The target is the 4-fold beta flower protein from Actinomycetes.

Target sequence: MVETTLYNKNGTPQAYIASDGETIYTWDGQAVAYISDGRVFGWNGCHLGWWQDGIVYDGSGSRVGFIGQRCPVVRSISPIKSIKSIRSIKSIRSVPSVRPVLSLGSSQLDLREFLIAGA

Starting nanobody, numbered sequentially along the chain: DVQLVESGGGVVQPGGSLRLSCVASGYTFSLLMMGWYRQAPGKEREKVAHITTNGFTDYADSAKGRFTISRDESKNTVYLQMNSLRPEDTAAYYCRAIDIRSARVYWGQGTLVTVSS

This is the structural model for those sequences.
Amino acid sequence: MVETTLYNKNGTPQAYIASDGETIYTWDGQAVAYISDGRVFGWNGCHLGWWQDGIVYDGSGSRVGFIGQRCPVVRSISPIKSIKSIRSIKSIRSVPSVRPVLSLGSSQLDLREFLIAGA
Amino acid sequence: DVQLVESGGGVVQPGGSLRLSCVASGYTFSLLMMGWYRQAPGKEREKVAHITTNGFTDYADSAKGRFTISRDESKNTVYLQMNSLRPEDTAAYYCRAIDIRSARVYWGQGTLVTVSS
Repeated sequence: MVETTLYNKNGTPQAYIASDGETIYTWDGQAVAYISDGRVFGWNGCHLGWWQDGIVYDGSGSRVGFIGQRCPVVRSISPIKSIKSIRSIKSIRSVPSVRPVLSLGSSQLDLREFLIAGA
Repeated sequence: DVQLVESGGGVVQPGGSLRLSCVASGYTFSLLMMGWYRQAPGKEREKVAHITTNGFTDYADSAKGRFTISRDESKNTVYLQMNSLRPEDTAAYYCRAIDIRSARVYWGQGTLVTVSS
């Protein structure tokens, strides 16, 4: 299974989803977040946002990240991935936030800062 | 509603040091990702550093090796230790908090740092 690049609203590649389809790494090889049942959690277990149809939404329902097919702008070339660091322990997940209306609006957050918020 | 109060700005000679402080209130501090931004006259506001809820730090290239962000949970405070200051570090410095659950962003009013001979 291929790894999927995640781009911010400016077309900058800032993270990728691993071949498990769930674990999100930054380019330095650190697992910072993960997808479970359409939700994005930080490695600290905090519910950060939502995943739907190749788009990452922040906690208020605004778009913060995109797969290449969904990115609204021209994309920059991805960096070379570093070797993945071993991360074996996730914190216990918090109760998820209430799902908002998912919108076409752009998040005030950059994708990288959104993803690392719970690392 | 989160309130952020910065302090520690001032005038310093090149090569000097300053420590900025930002006290957060009105929300659970452990759910706030904290950061420092700066804005020089005529320029856009830019990231200096941020620190996650678990203490992971991230620095702009211009700050690496000279600036240190830290947080003190007991005082609901984030710090920016700025060493080896240069004239190009002259700017208003702003504390920023993000509620990591809602992605809401809060800004302080800023503290002025001037580095001059």

All structures here are computed, and every effect on binding is a prediction that no experiment has checked.

Round 1. What happens when F56Y in CDR2 and A103G in CDR3 are applied to the starting design, the first reference?

Result: Predicted binding is greatly reduced, and the reference stays. In the reference, binder Phe56 only grazes target Gln30 and Ile116, while binder Ala103 rests against target Asp58 and Leu109. Glycine removes that methyl group and may loosen the loop, but the variant has no reliable pose from which to judge either change.

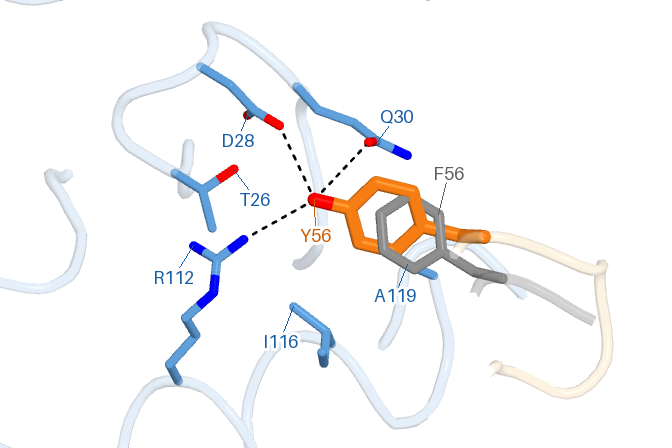
F56Y is shown near target Gln30, Ile116 and Ala119, with the old side chain gray, the new one orange and target residues blue. Each close-up shows one of several predicted models, with close polar atoms joined by dashes; the text follows the consensus of the predictions, so the two can differ.

Round 2. How does A103G fare alongside I100L, also in CDR3?

Result: The variant comes out far behind in the prediction, again without a dependable pose. Binder Ile100 normally sits against target Cys46 and Ala117, and leucine keeps its hydrophobic character while moving the branch point. Suspicion falls on A103G, common to both rounds, although it is not tested alone.

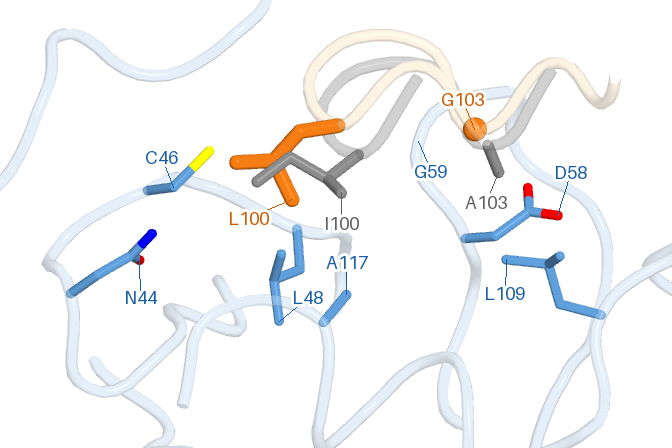
I100L and A103G are overlaid on the reference near target Cys46, Asp58, Leu109 and Ala117.

Round 3. What do I98L, S102T and V105I do together in CDR3?

Result: Predicted binding is essentially unchanged, so the reference is kept. Binder Leu98 meets target Leu109 as isoleucine did, and binder Ile105 now leans on Leu109 too, where valine hardly reached. Binder Thr102, however, lacks the backbone-to-backbone hydrogen bond that serine made with target Ser60. A small gain and a small loss may cancel.

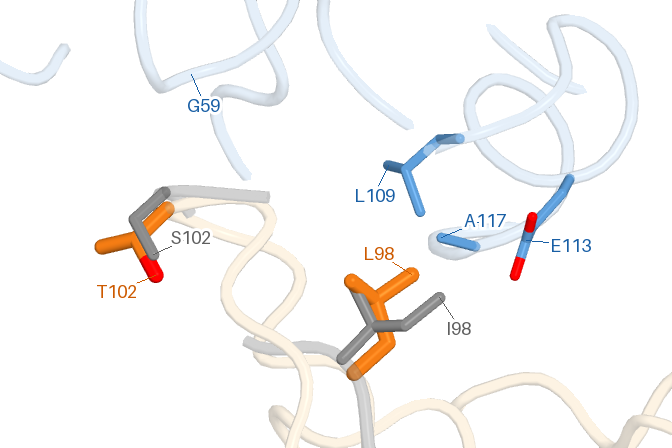
I98L and S102T appear with target Gly59, Leu109, Glu113 and Ala117.

Round 4. What is the effect of M33L in CDR1 with V105G in CDR3?

Result: The pair outperforms the reference in silico, and both changes carry forward. Binder Leu33 keeps methionine's contacts with Ile116 and Ala117 on the target helix, though not with Glu113. Binder Gly105 makes a backbone hydrogen bond to target Gln108, which valine only brushed, so dropping the side chain may let the main chain approach. Elsewhere, binder Lys47 and Asp58 settle against target Arg112, while binder Ile100 and Arg101 leave target Cys46. The two changes cannot be credited separately.

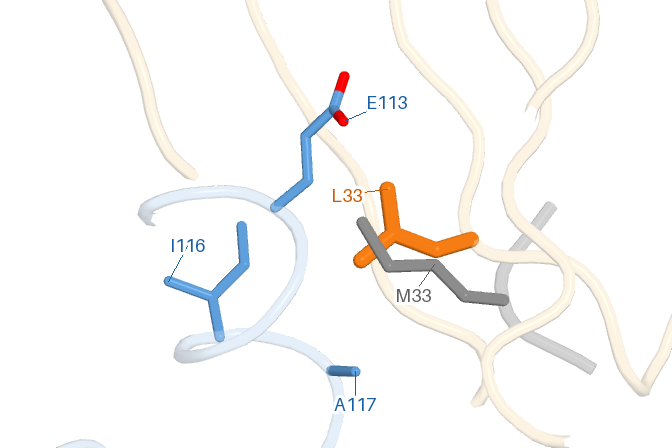
M33L is drawn beside target Glu113, Ile116 and Ala117.

Round 5. How does the design respond to H50F and F56Y, both in CDR2?

Result: Predicted binding is improved, and this variant becomes the reference. Binder Phe50 covers target Glu113 and Ile116 as histidine did, with a less polar ring that plausibly suits Ile116 better. Binder Tyr56 adds Ile116 to its position's contact with target Ala119, and binder Leu33 now reaches target Glu113. Since F56Y is tolerated here, A103G looks the likelier cause of the drop in round 1.

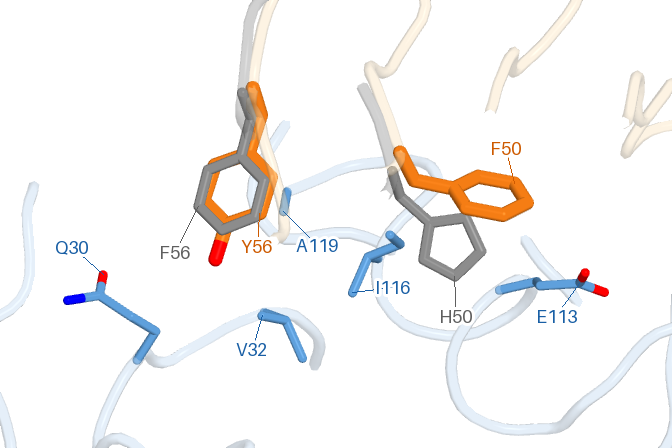
H50F and F56Y are shown with target Gln30, Val32, Glu113, Ile116 and Ala119.

Round 6. What follows from N54D in CDR2 and G105R in CDR3?

Result: The variant is predicted to bind far worse and is set aside. It adopts a different pose, in which binder Arg105 lies against target Ala119 and hydrogen-bonds to its backbone, replacing glycine's bond to target Gln108. Binder Asp54 finds no lasting partner, though asparagine only skimmed target Asn44 and Ala119. A long, charged side chain at 105 may not suit the original arrangement.

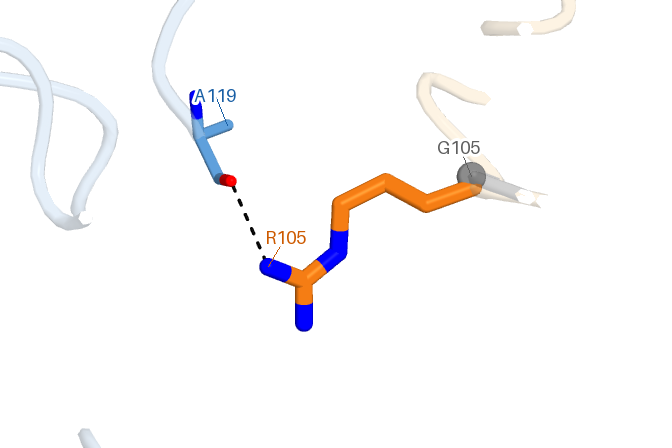
G105R is drawn with target Ala119, with the two binders superimposed.

Round 7. What if T52S in CDR2 accompanies A103G?

Result: This pair underperforms by a wide margin in silico and is dropped. Binder Ser52 retains threonine's contact with target Ala117 and adds a hydrogen bond to the backbone of Ala119. Binder Gly103, though, loses alanine's contact with target Asp58. Binder Arg96 and Gly105 also lose their hydrogen bonds to target Gln108, and binder Ile100 leaves target Phe114. This suggests that Ala103 helps seat the whole of CDR3.

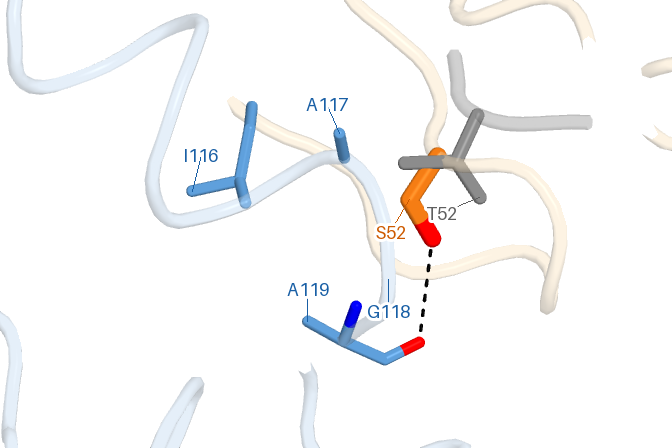
T52S appears next to target Ile116, Ala117, Gly118 and Ala119.

Round 8. What comes of the adjacent CDR3 changes A103G and R104G?

Result: Predicted binding falls sharply, and the reference stands. No trustworthy pose emerges. Binder Arg104 had little contact with target Gln108 and Leu109 to lose, but Ala103 was resting on target Asp58. Together with Gly105, the changes create three consecutive glycines, which may leave the loop too flexible to hold its shape.

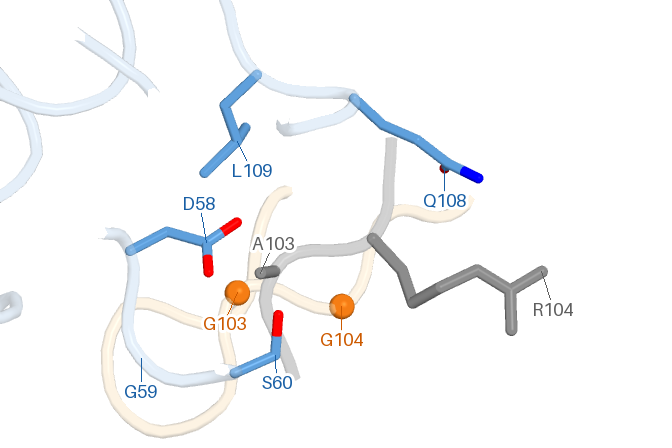
A103G and R104G are shown with target Asp58, Gly59, Ser60, Gln108 and Leu109.

Round 9. How do L33I, N54Q and R104F, one in each CDR, compare with the reference?

Result: They come out behind in the prediction and are not kept. Binder Ile33 touches target Ala117 but loses leucine's contact with Glu113, perhaps because it branches closer to the backbone. Binder Gln54 stays as peripheral as asparagine. Binder Phe104 gains a contact with target Gln108, which is not enough to lift the combination.

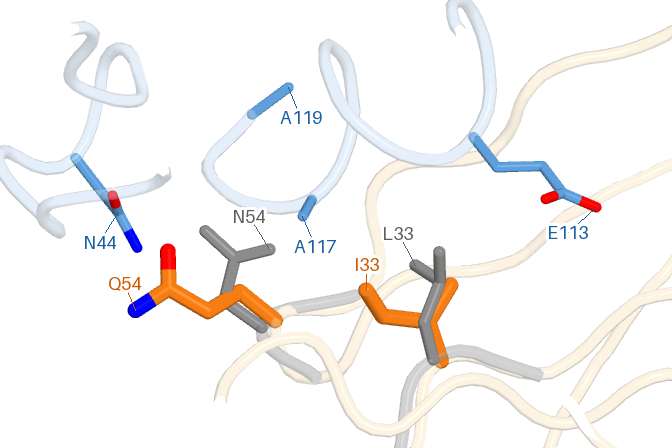
L33I and N54Q are drawn near target Asn44, Glu113, Ala117 and Ala119.

Round 10. What happens with L32N in CDR1 plus I98V and R104A in CDR3?

Result: The variant is predicted to bind better and becomes the reference with all three changes. Binder Asn32 reaches target Ala117, whereas leucine had no consistent partner. Binder Val98 keeps isoleucine's contacts with target Leu109 and Glu113, and Ala104 remains as marginal as arginine. Binder Ile100 also gains target Leu48, and binder Lys47 rests against target Arg112. Smaller side chains may let the loops settle more closely, though no single change can claim the gain.

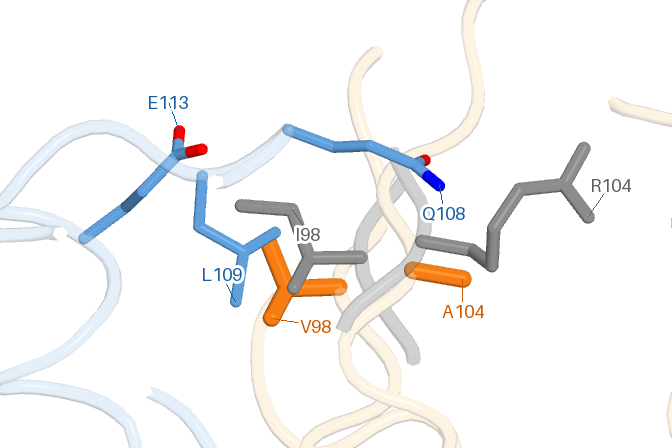
I98V and R104A appear with target Gln108, Leu109 and Glu113.

Round 11. What do two methionines, L33M in CDR1 and I100M in CDR3, bring?

Result: Predicted binding is reduced, so neither is adopted. Binder Met100 adds target Leu109 to isoleucine's contacts with Leu48, Phe114 and Ala117. Yet binder Met33 loses leucine's contact with target Ala117, as does neighboring Asn32. The direction agrees with round 4 and suggests that leucine fits this helix better than the more flexible methionine.

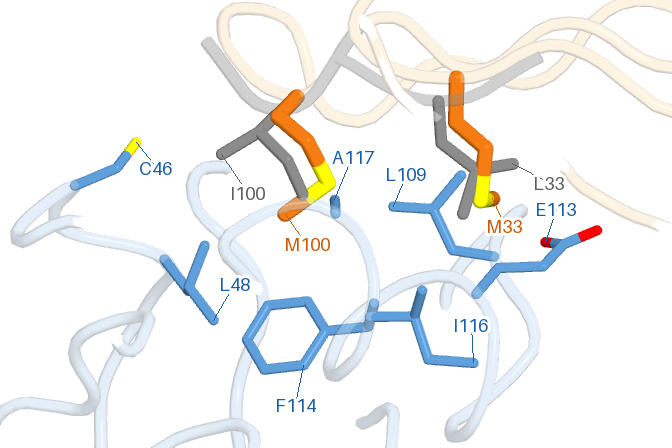
L33M and I100M are shown among target Leu48, Leu109, Glu113, Phe114, Ile116 and Ala117.

Round 12. Where do Y56F in CDR2 and R101K and A104Q in CDR3 leave the design?

Result: It comes out about level in the prediction, and the reference is retained. Binder Phe56 keeps target Ile116 and Ala119 and adds Gln30 and Val32, so tyrosine's hydroxyl appears dispensable. Binder Lys101, like arginine, has no stable partner. Binder Gln104 forms a hydrogen bond to target Gln108, but the added contacts bring no net benefit.

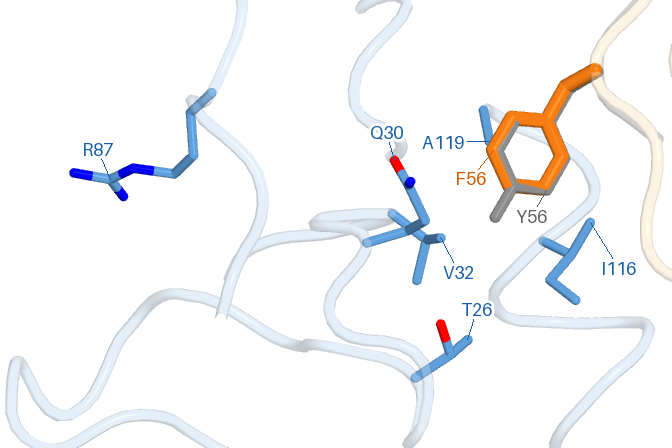
Y56F is drawn with target Gln30, Val32, Ile116 and Ala119.

Round 13. What is the outcome of D58R in CDR2 with G105L in CDR3?

Result: The variant lands far behind in the prediction and is discarded. Binder Asp58 formed a salt bridge with target Arg112 and touched Ile116. Arginine instead puts a positive charge near Arg112, a likely source of repulsion, even though it pairs with target Asp28. Binder Leu105 touches target Gln108 but lacks glycine's backbone hydrogen bond. Either loss could matter.

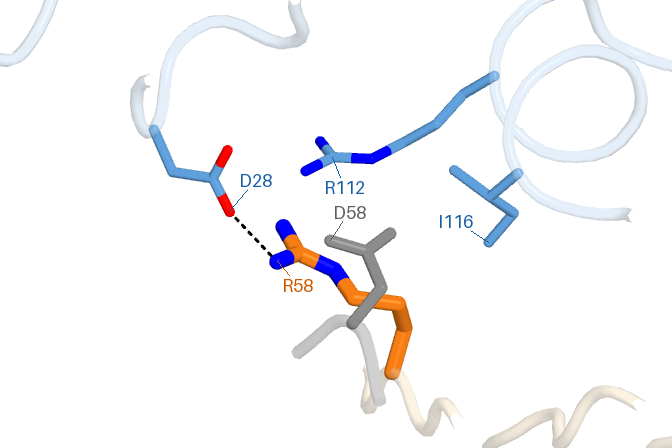
D58R is shown with target Asp28, Arg112 and Ile116.

Round 14. How do N54W in CDR2 and A103Q in CDR3 perform?

Result: They underperform in silico, leaving the reference in place. Binder Trp54 lies against target Asn44, which asparagine hardly touched. Binder Gln103 keeps the contact with target Asp58 and adds Gly59, including a hydrogen bond to its backbone. Binder Asp58 and Lys64 both come near target Asp28, one repelled and one attracted. These contacts do not clearly explain the decline.

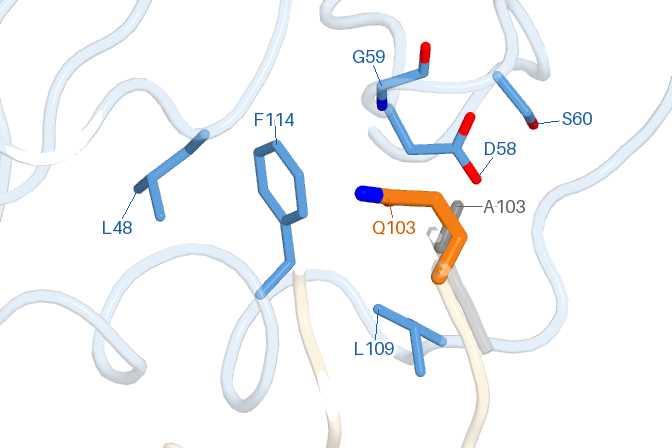
A103Q appears among target Leu48, Asp58, Gly59, Ser60 and Leu109.

Round 15. What results from N32L in CDR1 with N54H and D58N in CDR2?

Result: This variant is predicted to bind worse and is not carried forward. Its pose shifts, with binder Leu32 off target Ala117 and binder His54 just grazing target Glu113. Binder Asn58 has aspartate's shape without its charge, and the salt bridge to target Arg112 disappears. As in round 13, that bridge may help anchor the binder, although other changes again cloud the comparison.

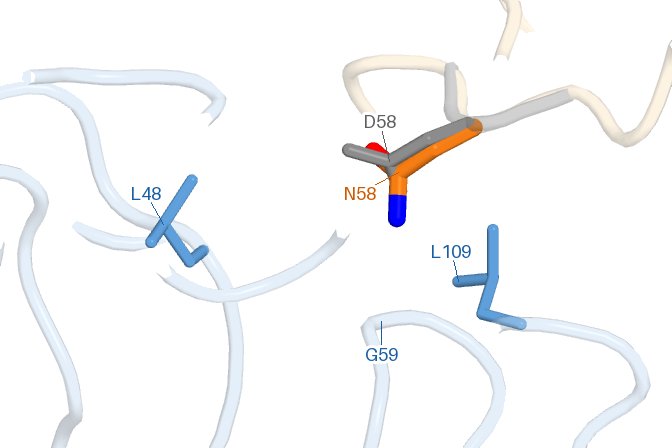
D58N is drawn near target Leu48, Gly59 and Leu109, with the two binders superimposed.

Round 16. What do Y56G in CDR2 and G105K in CDR3 do?

Result: Predicted binding is much reduced, and the reference holds. Without a ring, binder position 56 no longer covers target Ile116 and Ala119. Binder Lys105 touches target Gln108 and hydrogen-bonds to its backbone, but binder Arg96 loses its own bond to that backbone. Both the missing aromatic surface and the added bulk at 105 plausibly contribute.

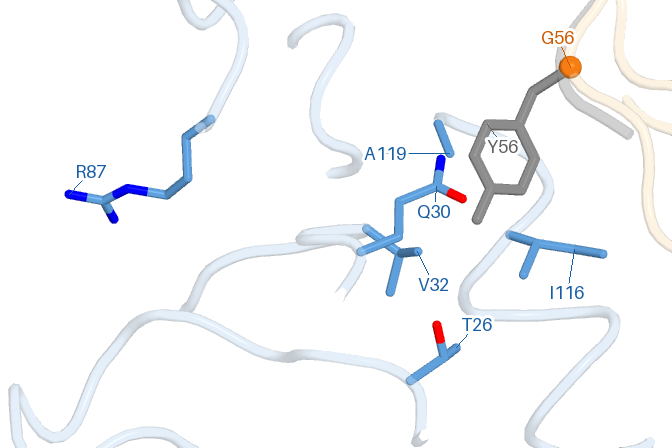
Y56G is shown with target Gln30, Val32, Ile116 and Ala119.

Round 17. How does the binder take L33D in CDR1 and A103V in CDR3?

Result: It underperforms heavily in silico, with no credible pose, and both changes are dropped. Binder Leu33 lay against target Glu113, Ile116 and Ala117, so aspartate would bring a negative charge to a largely nonpolar spot beside another acid. Valine may also crowd the place where binder Ala103 meets target Asp58. Without a pose, both explanations are tentative.

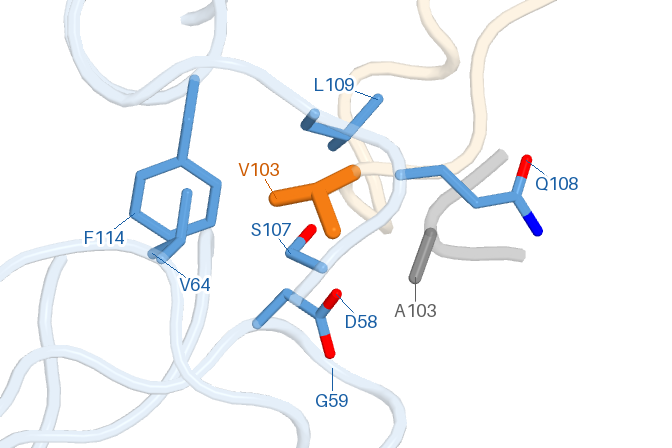
A103V is overlaid on the reference near target Asp58, Gly59, Gln108 and Leu109.

Round 18. What is the effect of F50L in CDR2 with A104P in CDR3?

Result: The pair comes out behind in the prediction and is not kept. Binder Leu50 holds target Ile116 but loses phenylalanine's contact with Glu113, while binder Leu33 and Thr52 slip off target Ala117. The larger, flat ring may help seat its neighbors on the helix. Binder Pro104 gains a contact with target Gln108 but also constrains the backbone, so it may share responsibility.

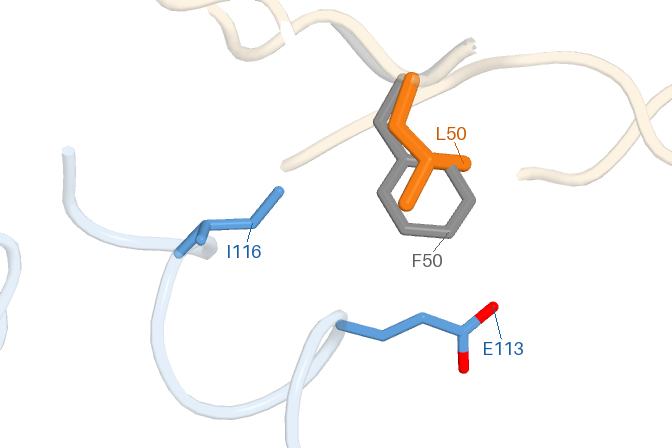
F50L is drawn beside target Glu113 and Ile116.

The best design overall is the reference from round 10, carrying L32N, M33L, H50F, F56Y, I98V, R104A and V105G. It is predicted to bind far better than the starting design, and its interface is modeled with confidence.

Final sequence: DVQLVESGGGVVQPGGSLRLSCVASGYTFSLNLMGWYRQAPGKEREKVAFITTNGYTDYADSAKGRFTISRDESKNTVYLQMNSLRPEDTAAYYCRAVDIRSAAGYWGQGTLVTVSS

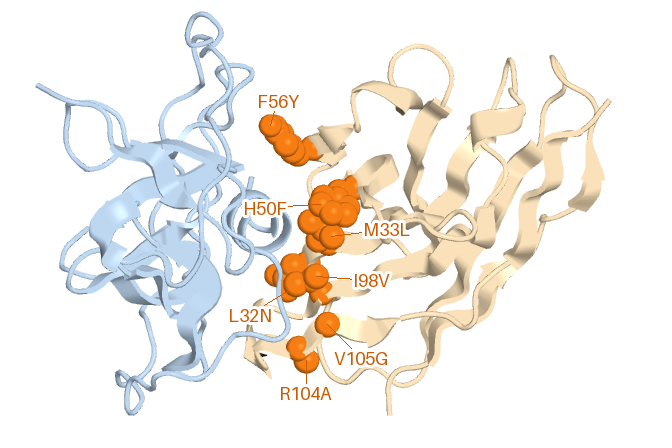
The whole final complex is shown with the target pale blue, the binder pale orange and the side chains that differ from the start as orange spheres.

The predictions favor close, mostly nonpolar coverage of the target helix from Arg112 to Ala117, bearing in mind that every change was tested in combination. On the binder, that means leucine at 33, aromatic rings at 50 and 56, and Asn32 and Thr52 against target Ala117. In CDR3, a compact aliphatic residue at 98 meets target Leu109, and Ile100 meets target Leu48, Phe114 and Ala117.

The favored polar contacts pair binder Asp58 with target Arg112, and binder Arg96 and framework Tyr37 with target Glu113, though the last two binder positions were never varied. Alanine at binder position 103 and glycine at 105 appear to keep CDR3 seated against target Asp58 and Gln108. Binder positions 101 and 104 seem more permissive, and no replacement for Asn54 appears in an improved design.

The predictions argue against glycine at binder positions 56 or 103, larger residues at 103, long side chains at 105, an acid at 33 and loss of the negative charge at 58. They favor preserving the fit along the helix over adding contacts at its edges.